Biochemist: The target is a transposase IS200-like domain-containing protein from Bacteroidota, possibly just one domain of it: MQLTQYYAQFFTATILEWKPLLKEDKYKDIIIESLRFLVKEKRVVVYAFVIMSNHIHLLWQIQAGHTKENVQRDFLKFTGQMIKYDLQKNNTALLDSFLVKAKDRQYQFWERNALSIDLFTEAVLMQKIKYIHQNPVKAGLCNLAETYKYSSAKFYETGKDDFGFTEHVQG

The starting design is a 68-residue minibinder: MDEDDFELVEFDGDVYLIKGSRVYLISSDSILSIIVKDKVYSFSELQEIFMSKGFDDLEELFEFLLNQ

Computed backbone of the complex, before any changes:
Amino acid sequence: MQLTQYYAQFFTATILEWKPLLKEDKYKDIIIESLRFLVKEKRVVVYAFVIMSNHIHLLWQIQAGHTKENVQRDFLKFTGQMIKYDLQKNNTALLDSFLVKAKDRQYQFWERNALSIDLFTEAVLMQKIKYIHQNPVKAGLCNLAETYKYSSAKFYETGKDDFGFTEHVQG
Amino acid sequence: MDEDDFELVEFDGDVYLIKGSRVYLISSDSILSIIVKDKVYSFSELQEIFMSKGFDDLEELFEFLLNQ
């Protein structure tokens, strides 16, 4: 049993070669459903998130009894496998662009260098929340952060979490 | 090609798990639920099993579910 609780972490994962795999909402929904599972199982608390077409940012805290390495690995592995399942059924041409070992039919969807940074102060934590929520605005996808569907920005602006798993960083 | 390799393959809108000469149908109504051996598994159930067993891919998961 792990007795030490982690600090909140800023976590970034990128789709292989920055391909816009997550452009379709159904693949963003795979990310959402996986986050909901992790929160329901008390493996993480999610404070903020954004899902872009080619990467994600999370502000989350790994809970006691779980390790950061295992939770991150399992999250990326499972979401990748569920995306693979749908691509095999619905878009084999796109699936082929993720093939990294043709002999073994091995696919890779996430870059191996996902970043996880501990956030030690409230000031840095609030800075990262703002950074996360501004991603779609800076990408030109919306004028107001709270209007982007796949973001916690609406929750922070209105108190309403349409996804039902986000926890406000201030409680 | 090695006969012991697990492979998920699509034919005509259905997904099959192939191991050597064995072919098993894996079907779904959506990405959020999958039917194996006439049992419906939710996304949450699949994730729980996948993570608790430490599987590396869906081929292992589906093989496990077929043997339930």
């Amino acid at each position: 049993m792990q007795l030490t609780q982690y600090y909140a972490q800023f976590f970034t994962a990128t789709i292989l070669e920055w391909k816009p795999l997550l452009k379709e909402d159904k693949y963003k929904d795979i990310i959402i459903e996986s986050l909901r599972f992790l929160v329901k199982e008390k493996r993480v608390v999610v404070y903020a998130f954004v899902i872009m077409s080619n990467h994600i940012h999370l502000l989350w805290q790994i809970q006691a009894g779980h390790t950061k390495e295992n939770v991150q690995r399992d999250f990326l592995k499972f979401t990748g496998q569920m995306i693979k399942y749908d691509l095999q059924k619905n878009n084999t041409a796109l699936l082929d662009s993720f093939l990294v070992k043709a002999k073994d039919r091995q696919y890779q969807f996430w870059e191996r260098n996902a970043l996880s940074i501990d956030l030690f102060t409230e000031a840095v934590l609030m800075q990262k929340i703002k950074y996360i929520h501004q991603n779609p605005v800076k990408a030109g996808l919306c004028n107001l952060a709270e209007t982007y569907k796949y973001s916690s920005a609406k929750f922070y602006e209105t108190g309403k979490d349409d996804f039902g798993f986000t926890e406000h960083v201030q409680g | 090609m090695d006969e012991d390799d697990f492979e998920l393959v699509e034919f005509d809108g259905d997904v099959y798990l192939i191991k050597g000469s064995r072919v098993y149908l894996i079907s779904s109504d959506s990405i959020l639920s999958i039917i194996v051996k006439d049992k419906v598994y939710s996304f949450s159930e699949l994730q729980e099993i996948f993570m608790s067993k430490g599987f590396d891919d869906l081929e292992e998961l589906f093989e496990f579910l077929l043997n339930q």

Where do they meet?

Structural biologist: Mainly along two helical stretches of the target. One contributes I30, E33, S34, F37 and L38, and the other runs from D74 to K89, including F78, M82 and Y85. The binder faces them with strands, loops and two helices. Every structure and outcome here is computed, and no binding has been measured.

Biochemist: What happens with L32N in a binder loop and Q47Y in its first helix?

Structural biologist: The design is a better predicted binder and becomes the working design. Q47 hydrogen-bonds to target S34 and lies against F37 and F78. Tyrosine gives up that bond but keeps those neighbours and adds L38. L32 only grazes target E33, and asparagine makes no lasting contact. An aromatic ring plausibly suits this hydrophobic patch, though the two substitutions are not separated.

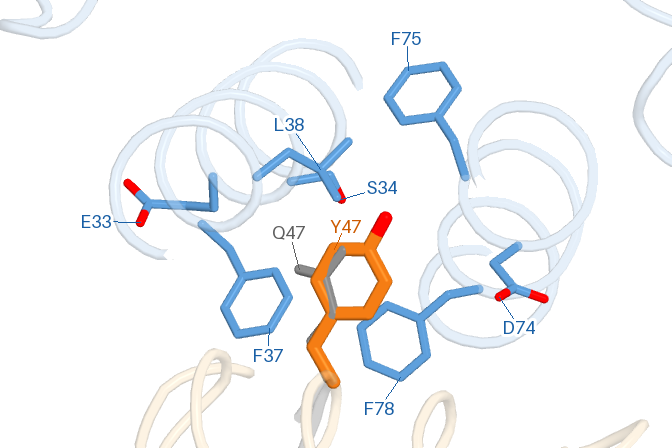
Q47Y near target S34, F37, L38 and F78, with the old side chain gray, the new one orange and target residues blue. Only one of the repeated predictions is pictured each time, with dashes for its possible hydrogen bonds; only those that persist from model to model count as bonds in the text.

Biochemist: And E48H, next along that helix?

Structural biologist: Predicted affinity is essentially unchanged, so E48 stays. The glutamate rests on target F37, close to the like charge of E41. Histidine keeps the F37 contact and removes that pairing, which by itself appears insufficient to help.

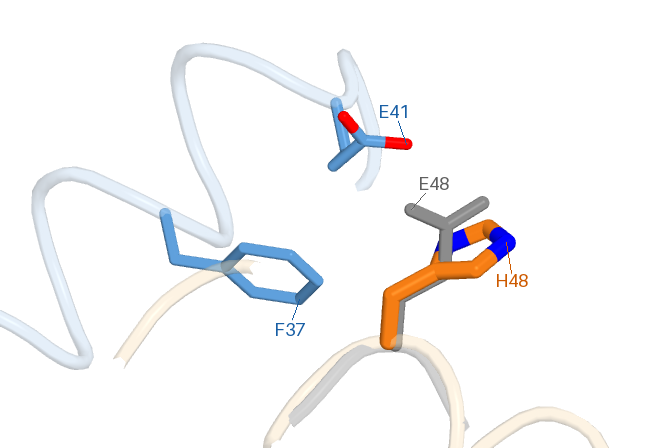
E48H beside target F37 and E41.

Biochemist: How about V15L in the second strand, with Y47F?

Structural biologist: Predicted binding stays level, and neither is kept. V15 touches target Y85 and K89, and leucine adds Q88. Phenylalanine retains the tyrosine's contacts and adds target D74. The hydroxyl at 47 seems dispensable, unless opposing effects cancel.

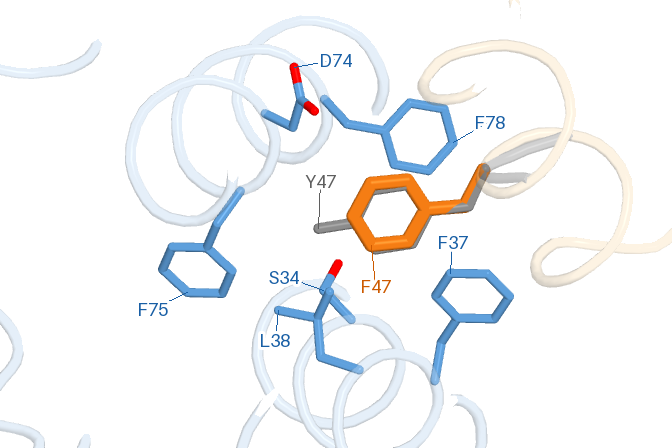
Y47F among target S34, F37, L38, D74 and F78.

Biochemist: What does V15M do alone?

Structural biologist: Predicted affinity rises, and M15 joins the working design. Methionine extends valine's contacts with target Y85 and K89 to Q88, and binder L8 now also meets Y85. Leucine reaches Q88 too, so that contact is hardly the whole explanation. Methionine's flexible chain may simply fit better.

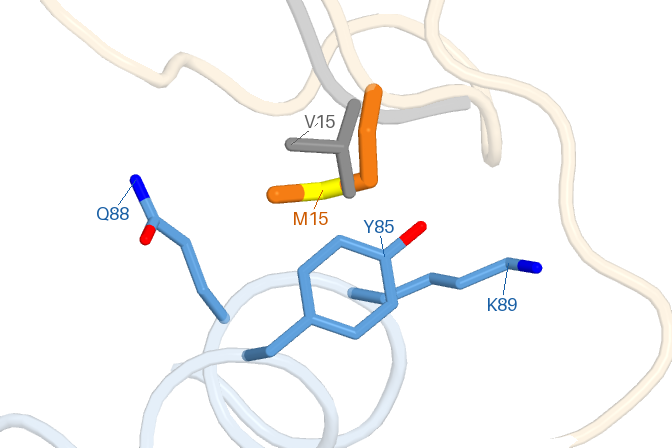
V15M against target Y85, Q88 and K89.

Biochemist: Next, S28T in the third strand and L46A in the first helix?

Structural biologist: That is a far poorer predicted binder, and it is discarded. S28 hydrogen-bonds to target Y85 and K89, while L46 leans on F78. The variant has no reliable modelled pose. Threonine's methyl could crowd the polar contacts, or alanine could leave a cavity.

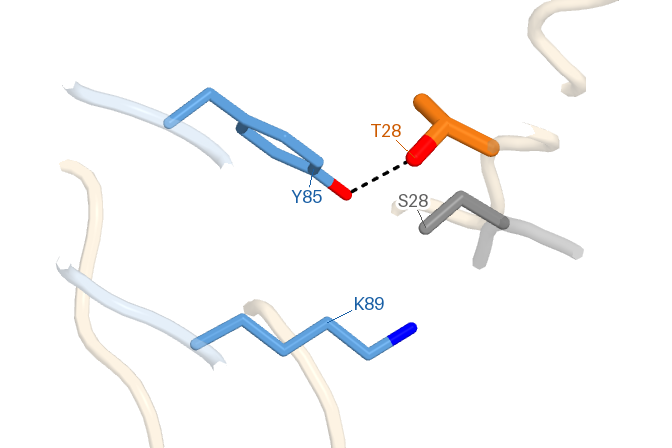
S28T near target Y85 and K89.

Biochemist: What about I26E in that strand, with I31W in the following loop?

Structural biologist: Predicted affinity falls sharply, so both isoleucines stay. I31 nestles against target I30 and M82, and I26 contacts Y85 in the starting design. The variant cannot be placed with confidence. Tryptophan may be too bulky, and glutamate may bring charge into a hydrophobic spot.

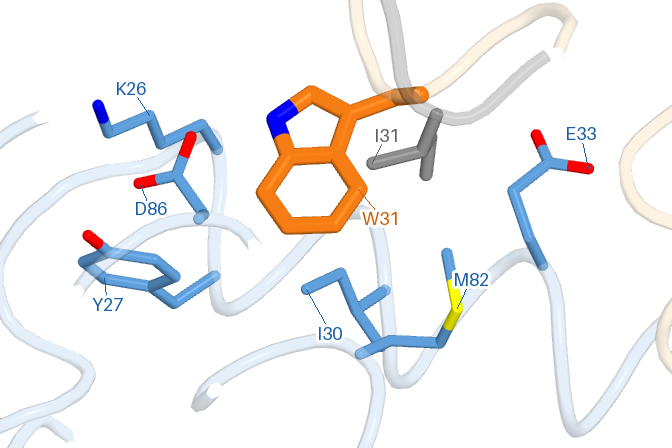
I31W with target K26, I30, M82 and D86.

Biochemist: And I31M with N32R, both in that loop?

Structural biologist: This is a poorer predicted binder, and it is set aside. Methionine keeps target I30 but trades M82 for K26 and D86. N32 at most brushes target E33, and arginine finds no steady partner. Compact isoleucine may fill the space between I30 and M82 better, though arginine could share the blame.

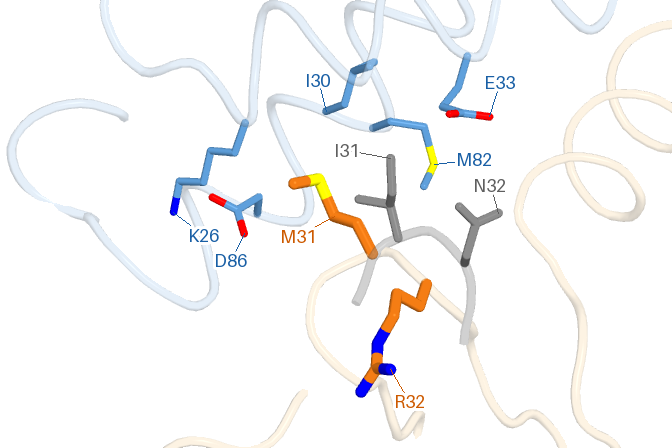
I31M and N32R near target K26, I30, E33, M82 and D86.

Biochemist: How does Y47R fare with L58Q, in the second helix?

Structural biologist: Predicted affinity drops steeply, and neither is adopted. Y47 covers target S34, F37, L38 and F78, while L58 sits against Q81, M82 and Y85. No dependable pose emerges. Both substitutions put polar groups on largely hydrophobic surfaces, so either could be responsible.

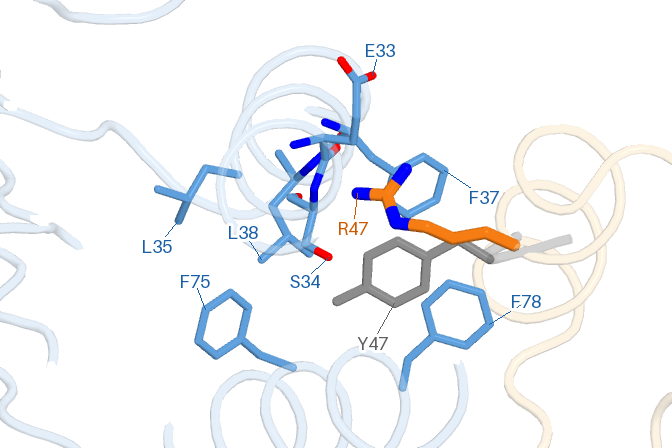
Y47R overlaid on the working design's pose, near target S34, F37, L38 and F78.

Biochemist: What about F43G, in the first helix?

Structural biologist: The result is a much poorer predicted binder, so F43 remains. Its ring spans target I30, E33, S34, F78 and M82, bridging both helical stretches. With glycine, the binder's placement is uncertain. This single substitution shows that the position matters, probably because glycine removes the packing and may also loosen the helix.

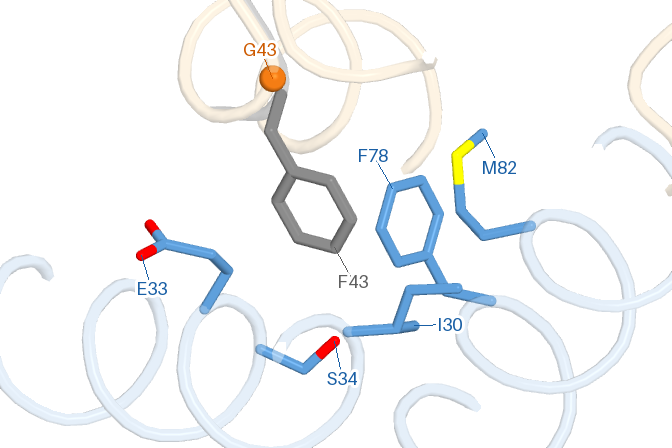
F43G amid target I30, E33, S34, F78 and M82.

Biochemist: And D4E, near the binder's N-terminus?

Structural biologist: Predicted affinity holds steady, and D4 stays. Neither acid makes a persistent contact with the target, and the charge is the same.

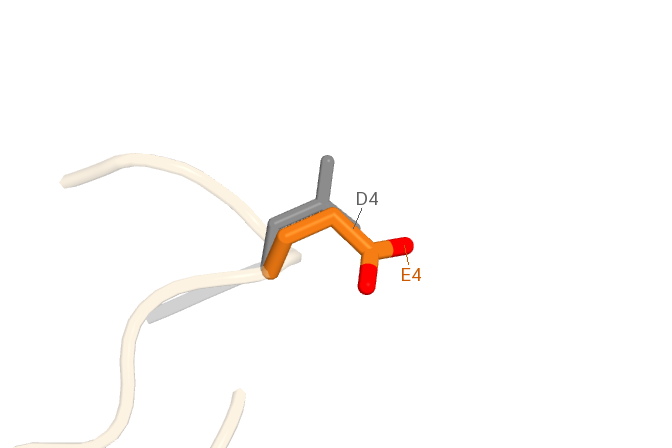
D4E, with no target residue close enough to draw.

Biochemist: What comes of M15S with L58Y?

Structural biologist: A large fall in predicted affinity, so the working design stands. M15 lies across target Y85, Q88 and K89, and L58 also borders Y85. The variant lacks a trustworthy pose. Serine is probably too short to replace methionine's packing, and tyrosine may overfill leucine's place.

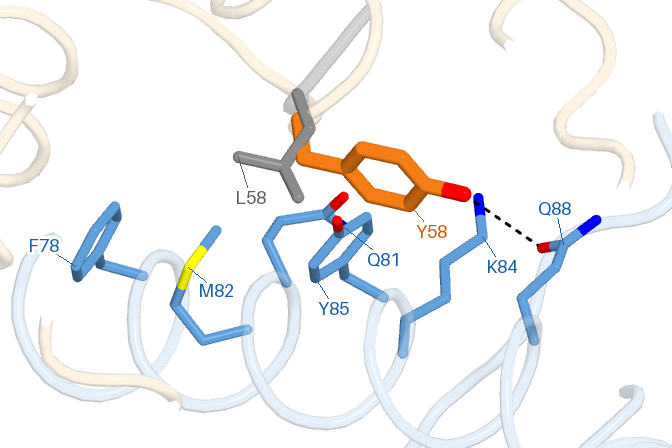
L58Y beside target Q81, M82 and Y85.

Biochemist: Now I34Q in the fourth strand, with F50L in the first helix?

Structural biologist: It is a far poorer predicted binder and goes no further. Binder I34 touches target Y85, and F50 lies along K77, F78 and Q81. The prediction settles on no convincing arrangement. Glutamine makes a hydrophobic contact polar and leucine offers less surface than a ring, but their effects cannot be separated.

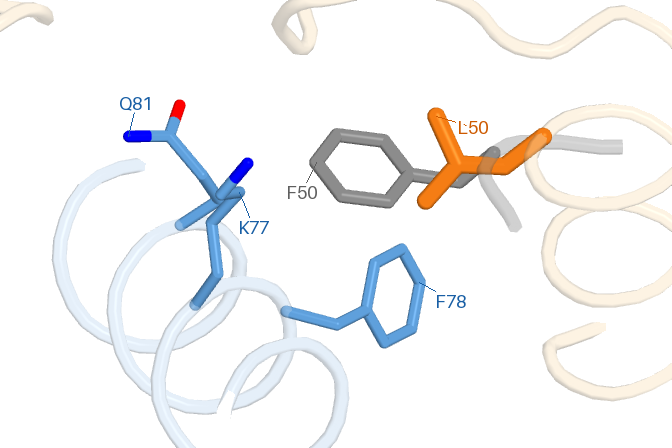
F50L overlaid on the working design's pose, near target K77, F78 and Q81.

Biochemist: How about S27T in the third strand and F62L in the second helix?

Structural biologist: Predicted affinity falls, and both are dropped. Serine and threonine at 27 each just skim target Y85. F62 rests against that ring, whereas leucine loses the contact. Binder S28 also loses its hydrogen bond and packing with Y85, and its backbone bond to K89. The contacts around Y85 may therefore depend on one another.

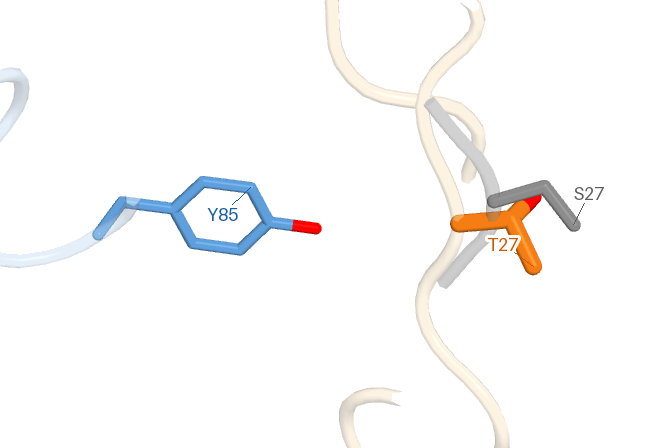
S27T next to target Y85.

Biochemist: And E10Q in the first strand, with L46V?

Structural biologist: Predicted affinity falls a long way, so neither is retained. Glutamine keeps glutamate's contacts with target Q88 and K89 and adds a hydrogen bond to the K89 backbone. Valine still touches target F78. Elsewhere, binder F55 regains a backbone bond to K77, but S28 loses its hydrogen bond to Y85, I31 leaves M82 and I34 leaves Y85. The local contacts don't explain the fall, though a smaller residue at 46 might shift the surrounding packing.

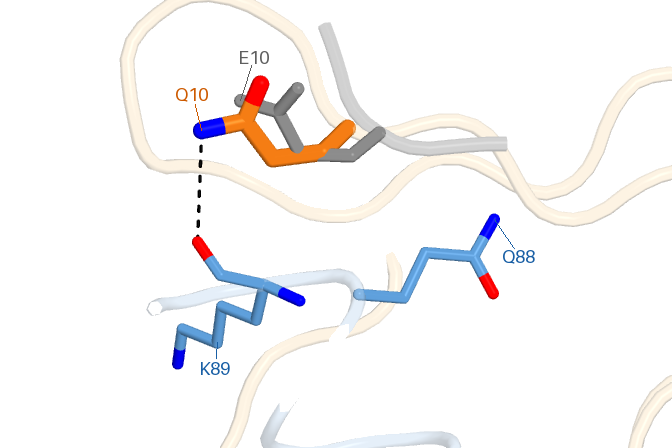
E10Q beside target Q88 and K89.

Biochemist: What happens with E48K and M51T, both in the first helix?

Structural biologist: This is a better predicted binder, and both enter the working design. Lysine keeps the contact with target F37 and replaces the like-charge pairing with a salt bridge to E41. M51 touches target F37, R43 and D74, while threonine gives up F37, keeps D74 and hydrogen-bonds to R43. Since histidine at 48 makes no difference, attraction may matter more than merely removing repulsion, but threonine could account for the gain too.

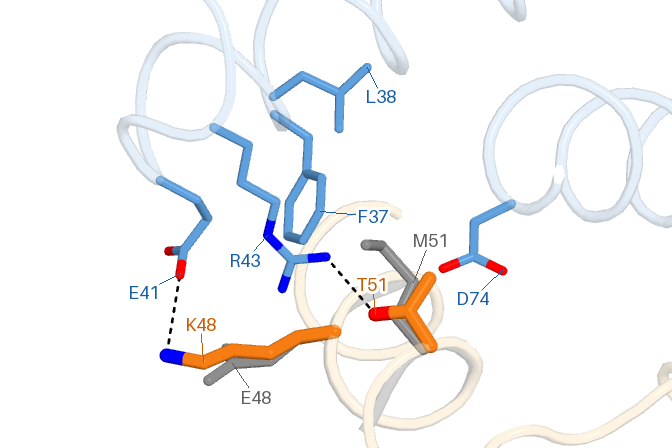
E48K and M51T near target F37, E41, R43 and D74.

Biochemist: What about G54K, in the loop after that helix?

Structural biologist: There is no real change in predicted affinity, and G54 stays. Glycine has no stable target contact, and lysine only brushes target N70 and R73, apparently too lightly to matter.

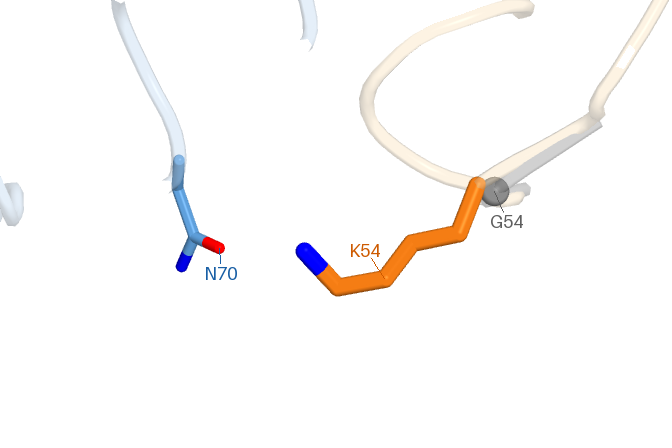
G54K near target N70.

Biochemist: And L58K with E59V, in the second helix?

Structural biologist: They make a much poorer predicted binder and are left out. L58 fits against target Q81, M82 and Y85, and E59 forms a salt bridge with K84. The variant's pose is unresolved. Lysine would bring positive charge into a hydrophobic spot near K84, while valine cannot form the bridge. Every replacement of L58 accompanies a large predicted loss, though always alongside another substitution.

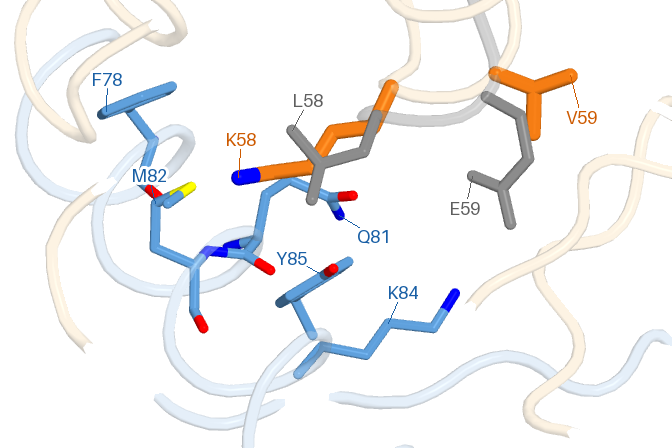
L58K and E59V overlaid on the working design's pose, near target Q81, M82, K84 and Y85.

Biochemist: How do E3Y and F6V fare, in the N-terminal loop?

Structural biologist: Predicted affinity is about the same, and neither is carried forward. Both positions lack steady target contacts before and after, which likely explains their tolerance.

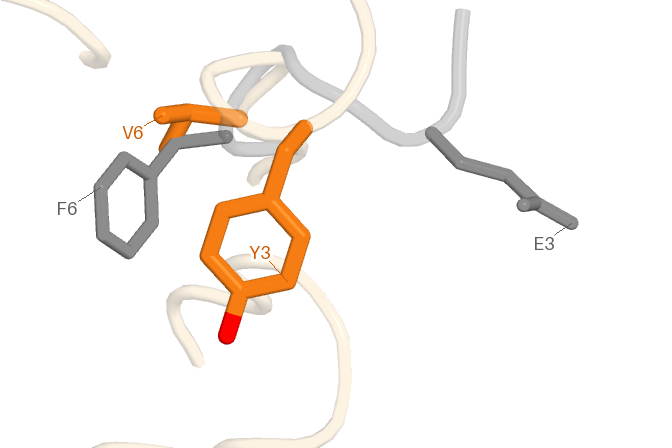
E3Y and F6V, with the old binder overlaid on the new pose and no target residue close enough to draw.

Biochemist: Which design is best overall?

Structural biologist: The one carrying V15M, L32N, Q47Y, E48K and M51T. It is a far better predicted binder than the start, with a confidently modelled interface: MDEDDFELVEFDGDMYLIKGSRVYLISSDSINSIIVKDKVYSFSELYKIFTSKGFDDLEELFEFLLNQ

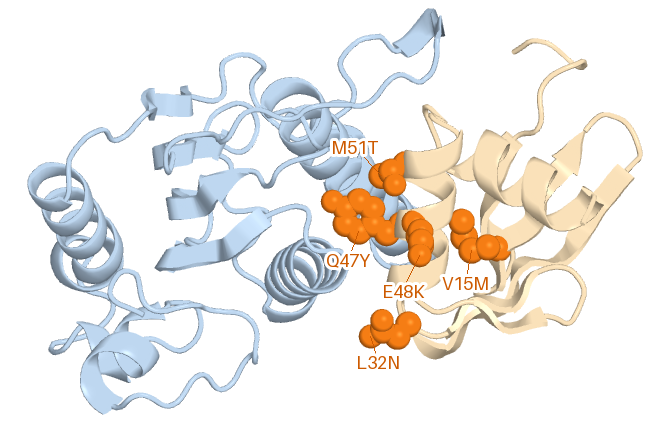
The final complex, with the target pale blue, the binder pale orange and side chains that differ from the start as orange spheres.

Biochemist: So what does this target want from a binder?

Structural biologist: The predictions favor a closely fitted hydrophobic centre. Binder F43 bridges the target's helices, I31 meets I30 and M82, and L46, F50 and an aromatic ring at 47 surround F78. Target Y85 is enclosed by binder L8, M15, I34, L58 and F62, with small, polar S28 supplying hydrogen bonds.

At the rim, they favor complementary polar groups: binder K48 for target E41, T51 for R43, and the acids E7, D56 and E59 for R105, K77 and K84. Only F43 and M15 have their importance shown by single substitutions, so the rest is inferred from pairs and contacts.

The substitutions at 3, 4, 6 and 54 offer no predicted gain. The predictions argue against shrinking the central hydrophobic side chains, making them polar or charged, putting bulky rings at 31 or 58, and disturbing the contacts around target Y85.